# Side-chain preferences of a nanobody against an ArsR/SmtB family transcription factor

The target is an ArsR/SmtB family transcription factor from *Facklamia lactis*.

Target sequence: MNYEKLSDTLKSIADPNRLQIIELLSCGGLKACEILEFFNFSQPTLSYHMKVLCSEDLVHKSKEGRWIFYTLNEDKIAEIDSHLHQIFTKDKDHCLCDPIIKQRKKEKSND

Starting nanobody, numbered sequentially along the chain: DVQLQASGGGSVQAGGSLRLSCVASQNILSKYIMGWYRQVPGSQRERVALILGRMTRYAGSVEGRFTISRDNAKNSIYLQMNNLKPEDSAVYYCRADSGDDYWGQGTQVTVSS

The two are predicted to dock like this:
Amino acid sequence: MNYEKLSDTLKSIADPNRLQIIELLSCGGLKACEILEFFNFSQPTLSYHMKVLCSEDLVHKSKEGRWIFYTLNEDKIAEIDSHLHQIFTKDKDHCLCDPIIKQRKKEKSND
Amino acid sequence: DVQLQASGGGSVQAGGSLRLSCVASQNILSKYIMGWYRQVPGSQRERVALILGRMTRYAGSVEGRFTISRDNAKNSIYLQMNNLKPEDSAVYYCRADSGDDYWGQGTQVTVSS
């Protein structure tokens, strides 16, 4: 796992608006004007947020005629989810506290 | 060709509650931005609430009092309106945004003080 790269990606989503944008896009791709209906900020502000998300490959931008269309990079999202799940999951084989805590059924044993 | 049928309006005293319903003629709720708008005669239609997936958005004047929800099995969205005020009196319309706008006929809400 590349912690530096993961950290940079997590920094890009550590913003209330960008978290909500990602959640909106989980239903499928949306036009910029559709995303704006859910927020009180301007199109330049949306463009800034989407530039941040695109720079970390979380969102893909495309042009369809005169409209800008955004979609989630589902593979990238799944990768981040997997890395966070691994970080938050106890490592039973290497966690010294787990054997000690679990000894409630075996008495206090030789640590 | 989507048709929207709104219902549930009526007269209520200030502080009361109403629940509006909107039924779509087709199964469109999962991918369409659905919403409630309201209009007082002589004014522009104003956005009250939006829903897409789990995400909701409310006008500041109704936040904390109104709740939009949906039931995909019934092709319906709802607007629960609590603690109603006289300024909430209007014709309420449901909307489906799929690139083209579809509007319901509207249902009148009247709140007396």

All structures and binding effects described here are computed predictions, and none has been measured.

## The CDR2 and CDR3 contact surfaces

The double mutant L52F/D97F is predicted to strengthen binding and becomes the working design. In CDR2, F52 keeps the leucine's contacts with target C27, L30 and F38 and also reaches L24. In CDR3, D97 places a negative charge beside target E34 and E37, whereas F97 packs against both. Binder I33 gains contact with target L30, binder R47 forms a salt bridge with target E37, and the backbone of binder G99 hydrogen-bonds to target E34. Fuller hydrophobic packing and relief of charge repulsion may both contribute, but this mutant cannot separate them.

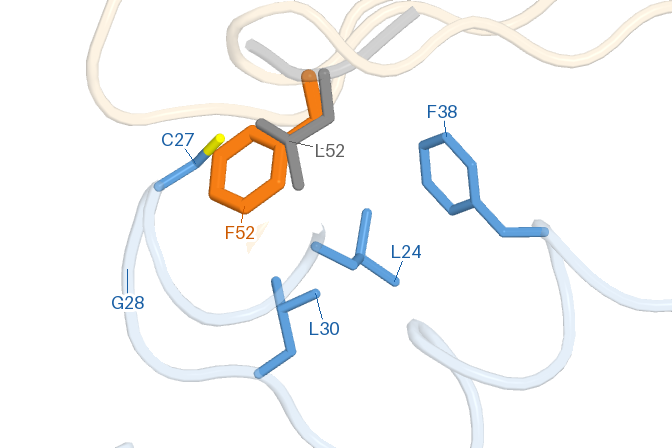
L52F beside target L24, C27, L30 and F38, with the old side chain in gray, the new one in orange and target residues in blue. Here and below, any dashes link polar atoms that lie close in one sampled model; the discussion ignores those that don't recur across predictions.

R57N, in CDR2, is predicted to be neutral and is not adopted. Asparagine preserves the arginine's packing and backbone hydrogen bond with target F38 but gives up F39 and N40. Among other adjustments, binder R47 exchanges its salt bridge to target E37 for a hydrogen bond to N40, which may offset the loss.

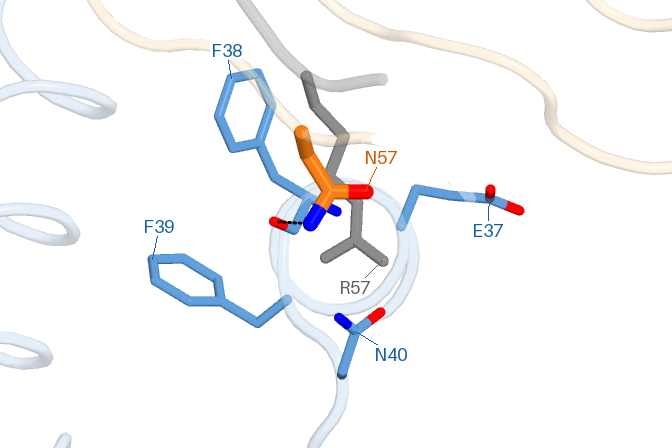
R57N with target E37, F38, F39 and N40.

The CDR3 mutant S98R is a better predicted binder and becomes the working design. Serine only grazes target G29, L30 and E34, while arginine lies against G28 and L30 and hydrogen-bonds to the G29 backbone. The benefit appears to come from reaching this target loop, since the new charge forms no salt bridge.

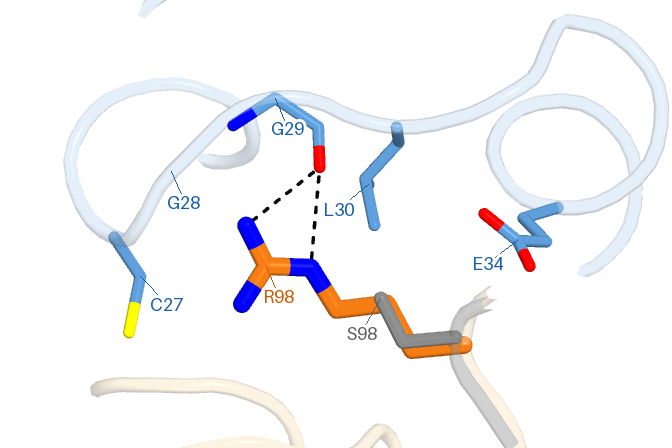
S98R with target G28, G29, L30 and E34.

L50K/M55K is predicted to weaken binding greatly, and the working design is unchanged. Before mutation, these CDR2 residues cover two helical segments of the target, with L50 against E37 and F38, and M55 against Q20, E23 and L24. Afterwards the nanobody cannot be placed reliably, so no contacts can be assigned to the lysines. Burying charges beside target L24 and F38 plausibly costs more than the nearby glutamates repay.

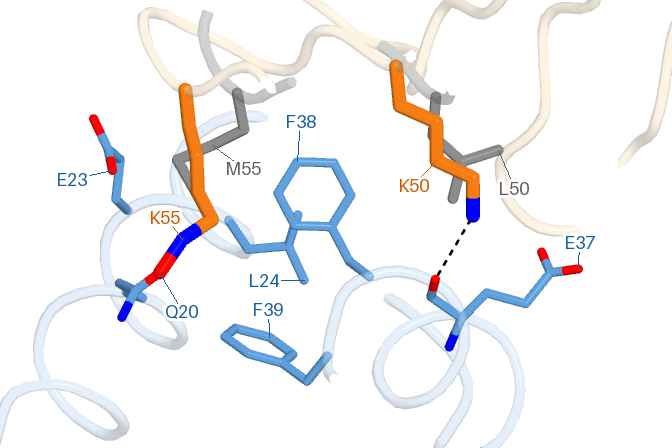
L50K/M55K with target Q20, E23, L24, E37 and F38.

L50E/R95F, spanning CDR2 and CDR3, is a much poorer predicted binder and is discarded. Where leucine packs against target E37 and F38, E50 only brushes F38, and F95 does not maintain even the arginine's marginal contact with E37. The nanobody shifts, and its framework residues Y37 and R47 lose hydrogen bonds to target E37. Repulsion between binder E50 and that glutamate is a reasonable explanation, although the share of R95F is unknown.

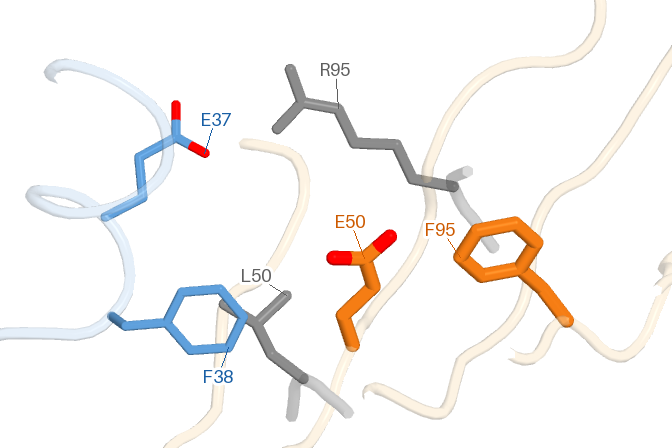
L50E/R95F with target E37 and F38.

## The target helix around E23 and its adjoining loop

M55N leaves predicted binding essentially unchanged, so methionine stays. Asparagine still lies against target E23 and L24 but no longer reaches Q20, and binder R95 gains a salt bridge with target E37. This CDR2 position seems to tolerate a smaller, uncharged polar residue, with little dependence on the Q20 contact.

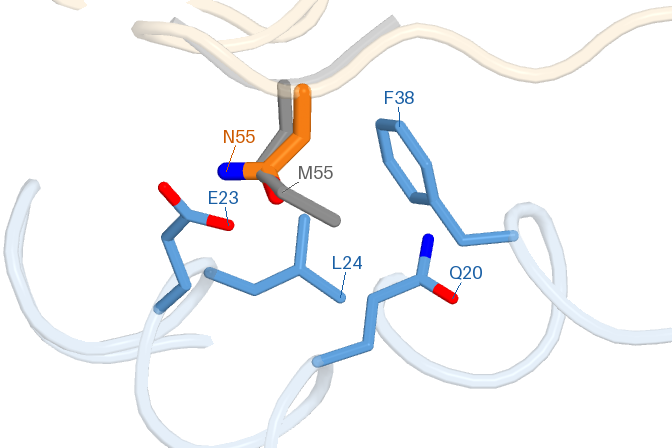
M55N with target Q20, E23, L24 and F38.

R54Y/R98M is less likely to bind, by the model, and both arginines are retained. In CDR2, R54 packs against target E23 and forms a salt bridge with it, whereas Y54 finds no stable partner. In CDR3, M98 still touches target L30 but loses G28 and the hydrogen bond to the G29 backbone. Each mutation removes a polar interaction, and either could account for the decline.

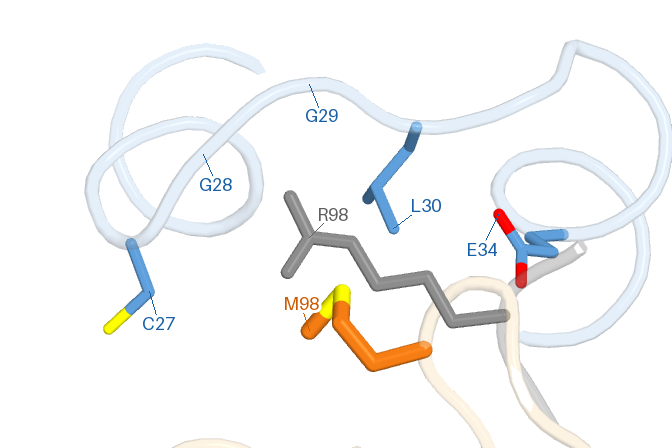
R98M, from the mutant R54Y/R98M, with target G28, G29 and L30.

## The CDR1 side of the interface

I33Y is predicted to be strongly deleterious and is not kept. Isoleucine sits against target L30, E34 and F38, and tyrosine retains L30 and F38 while losing E34. That modest change does not by itself explain so large an effect. One possibility is that a long aromatic side chain with a polar tip fits poorly in a space suited to a compact aliphatic one.

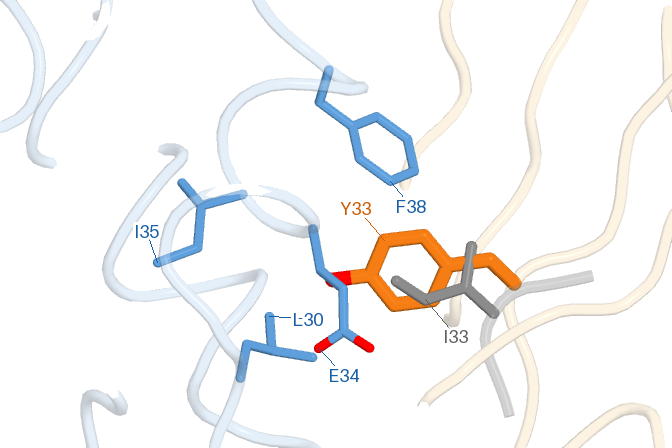
I33Y with target L30, E34, I35 and F38.

With S30T, predicted binding stays about the same, and the working design keeps serine. Binder S30 makes only glancing contact with target C27, and threonine has no persistent contact, as expected of a position at the edge of the interface.

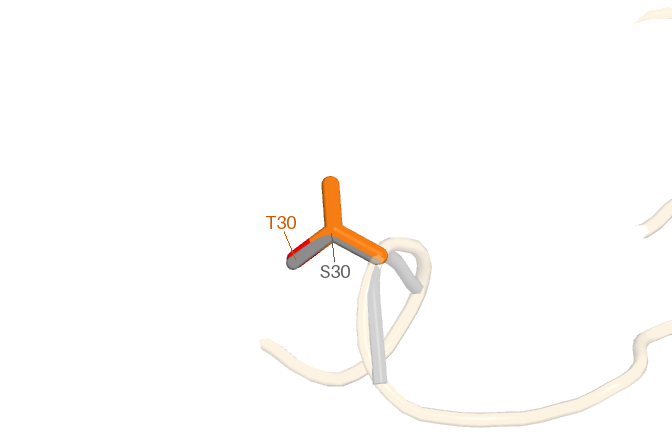
S30T, with no target residue near enough to be drawn.

## The target surface from E34 to N40

The CDR2 mutation R57A is predicted to be beneficial and is carried forward. Alanine still packs against target F38 but cannot make the arginine's hydrogen bonds to N40 and the F38 backbone, so the contacts alone do not explain the gain. Those bonds may not repay the cost of desolvating and ordering a polar side chain. This reading also fits the neutral R57N, which leaves a polar group bonded at the same site.

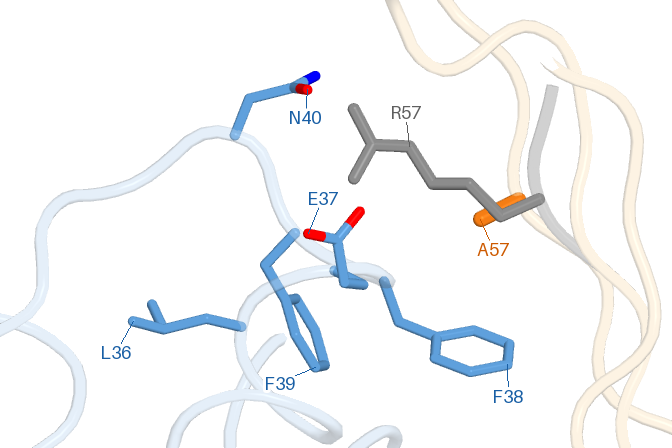
R57A with target E37, F38, F39 and N40.

F97T, in CDR3, is predicted to weaken binding and is rejected. The phenyl ring rests against target E34 and E37, while the shorter threonine holds neither. Binder R95 gains a salt bridge with target E37, and binder R47 loses its hydrogen bond to target N40. Because threonine is also uncharged, the result suggests that F97 contributes packing beyond simply removing the original aspartate's charge.

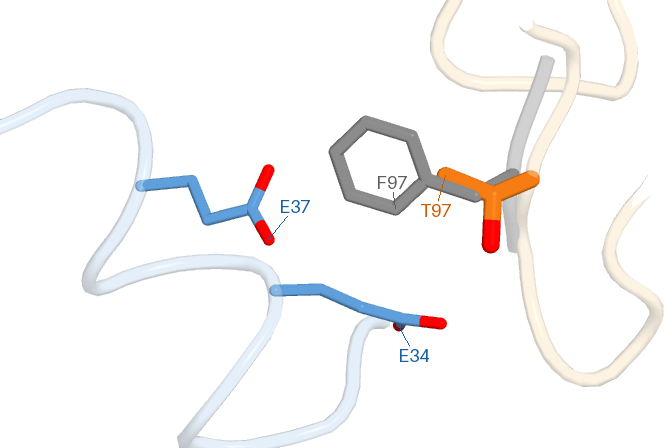
F97T with target E34 and E37.

At the same position, F97R gives a poorer predicted binder, so phenylalanine remains. Arginine keeps the packing against target E34 and replaces the packing against E37 with a salt bridge. Charge complementarity is evidently insufficient here, perhaps because a rigid ring covers the glutamates' methylene groups at a lower cost in desolvation and flexibility.

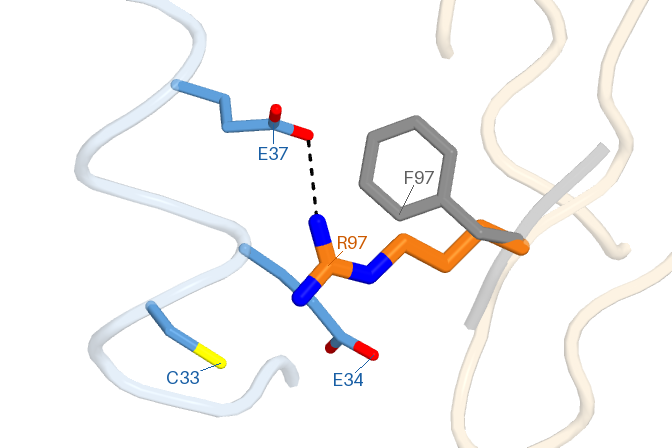
F97R with target C33, E34 and E37.

## The hydrophobic patch around target L24 and F38

The CDR2 mutant I51N/M55V is more likely to bind, by the model, and becomes the working design. Binder position 51 has only slight contact with target F38 before and after. V55 keeps target E23 and L24, gives up Q20 and adds F38. A short, branched side chain may sit more snugly on this nonpolar patch, although an indirect contribution from N51 cannot be excluded.

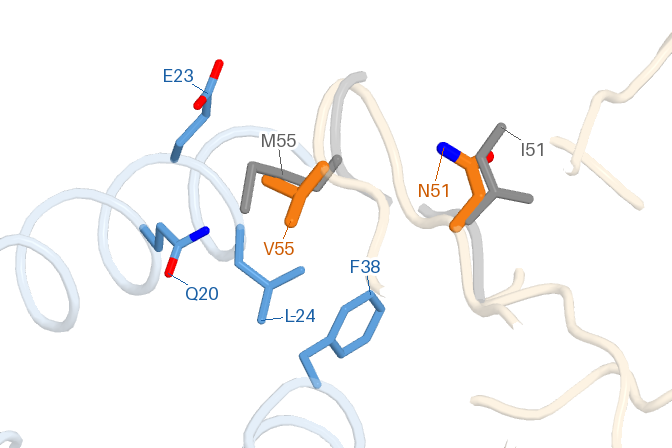
I51N/M55V with target Q20, E23, L24 and F38.

I33H/V55I is predicted to weaken binding sharply, and neither mutation is kept. In CDR1, H33 retains target L30 and F38 but loses E34, as tyrosine does. In CDR2, I55 adds target Q20 to the valine's contacts. Elsewhere, binder F52 loses target L30, and binder R47 loses its hydrogen bond to the target F38 backbone. The resemblance to I33Y points to position 33 as the likelier cause, though the histidine is not tested alone.

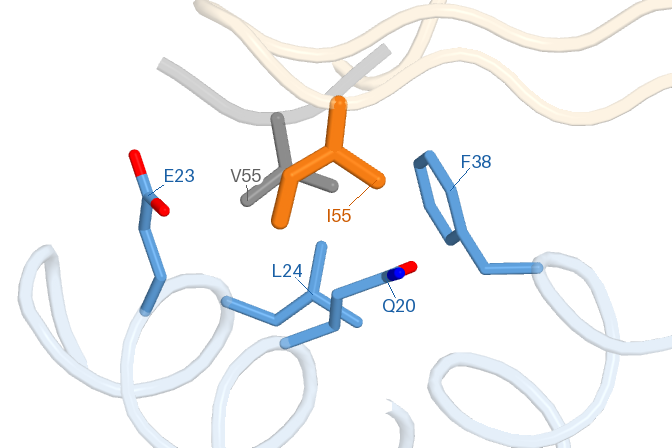
V55I, from the mutant I33H/V55I, with target Q20, E23, L24 and F38.

F52M/V55M is predicted to be deleterious and is set aside. M52 keeps the phenylalanine's contacts with target L24, C27 and L30 but not F38, and M55 regains target Q20 at the expense of F38. Both CDR2 positions thus withdraw from the same aromatic residue, which may explain the result without showing which mutation matters more.

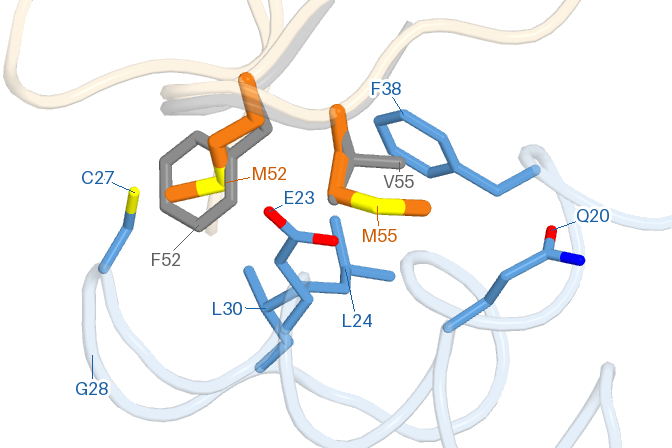
F52M/V55M with target Q20, E23, L24, C27, L30 and F38.

N51L is predicted to be neutral, and asparagine stays in the working design. Both side chains only skim target F38. The similar performance of polar and aliphatic residues here suggests, indirectly, that the benefit of I51N/M55V owes more to the valine.

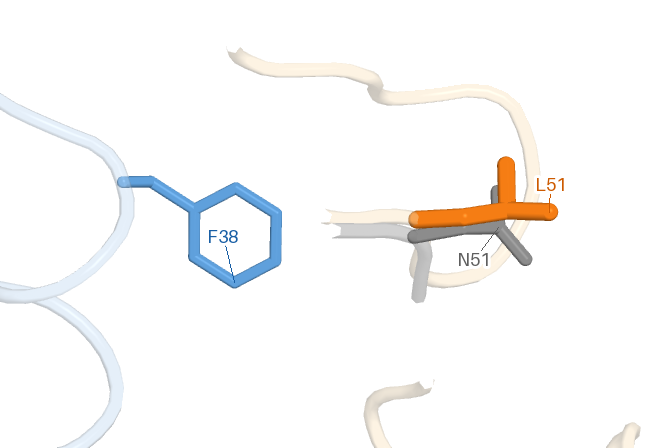
N51L with target F38.

F52N makes the nanobody a poorer predicted binder and is not adopted. Asparagine remains against target L24, C27 and F38 and adds a hydrogen bond to the L24 backbone, but it no longer reaches L30. Binder I33 also loses contact with target E34. The new bond apparently cannot replace the broad nonpolar surface of the ring.

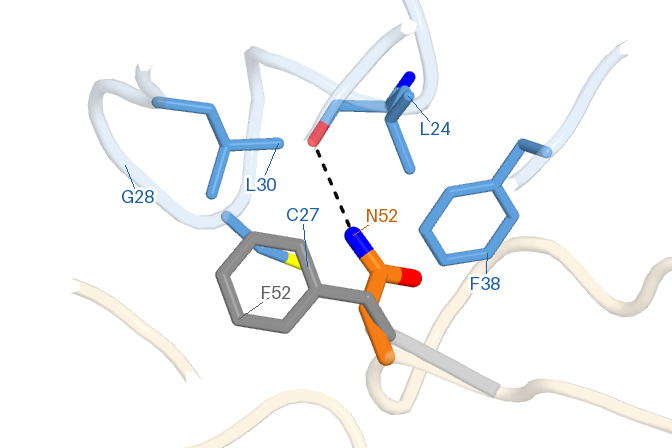
F52N with target L24, C27, L30 and F38.

## The interface as a whole

The best design carries I51N/L52F/M55V/R57A/D97F/S98R. It is a far better predicted binder than the starting nanobody, and its interface is modelled with confidence.

Final sequence: DVQLQASGGGSVQAGGSLRLSCVASQNILSKYIMGWYRQVPGSQRERVALNFGRVTAYAGSVEGRFTISRDNAKNSIYLQMNNLKPEDSAVYYCRAFRGDDYWGQGTQVTVSS

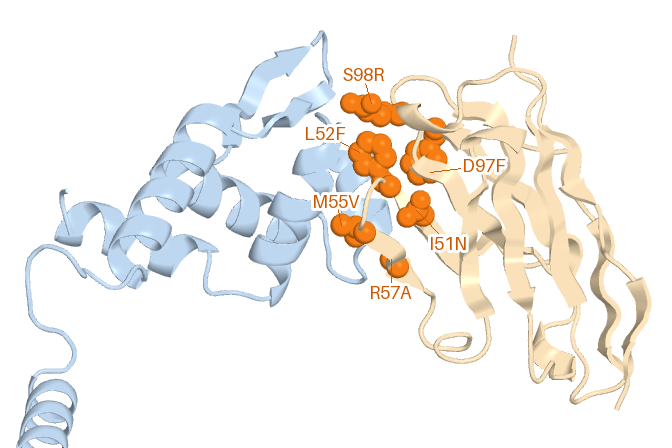
The whole final complex, with the target in pale blue, the binder in pale orange and side chains that differ from the start as orange spheres.

The predictions favor a binder that covers target L24, C27, L30 and especially F38 with nonpolar side chains of suitable size. On the binder, this means a compact aliphatic residue at 33, leucine at 50, an aromatic ring at 52 and a small residue such as alanine at 57. Valine appears to suit position 55, although the evidence there, as at 50, comes from double mutants. Against target E34 and E37, phenylalanine at binder position 97 is preferred even to a salt-bridging arginine.

Polar contacts surround this core in the model. Binder R98 reaches the target loop at G28 to L30, and binder R54 pairs with target E23. Binder Y37, R47 and the G99 backbone supply hydrogen bonds along the target from E34 to N40. Binder positions 30 and 51 seem to matter little among the residues tried.

The predictions disfavor rings at binder position 33, smaller polar residues at 52 or 97, and replacement of R54 and R98 together. They also caution against charge in the core, since both mutants that include a charged residue at 50 are much poorer predicted binders. Despite the glutamates bordering this site, a new salt bridge or hydrogen bond is not expected to compensate for the loss of well-fitted nonpolar packing.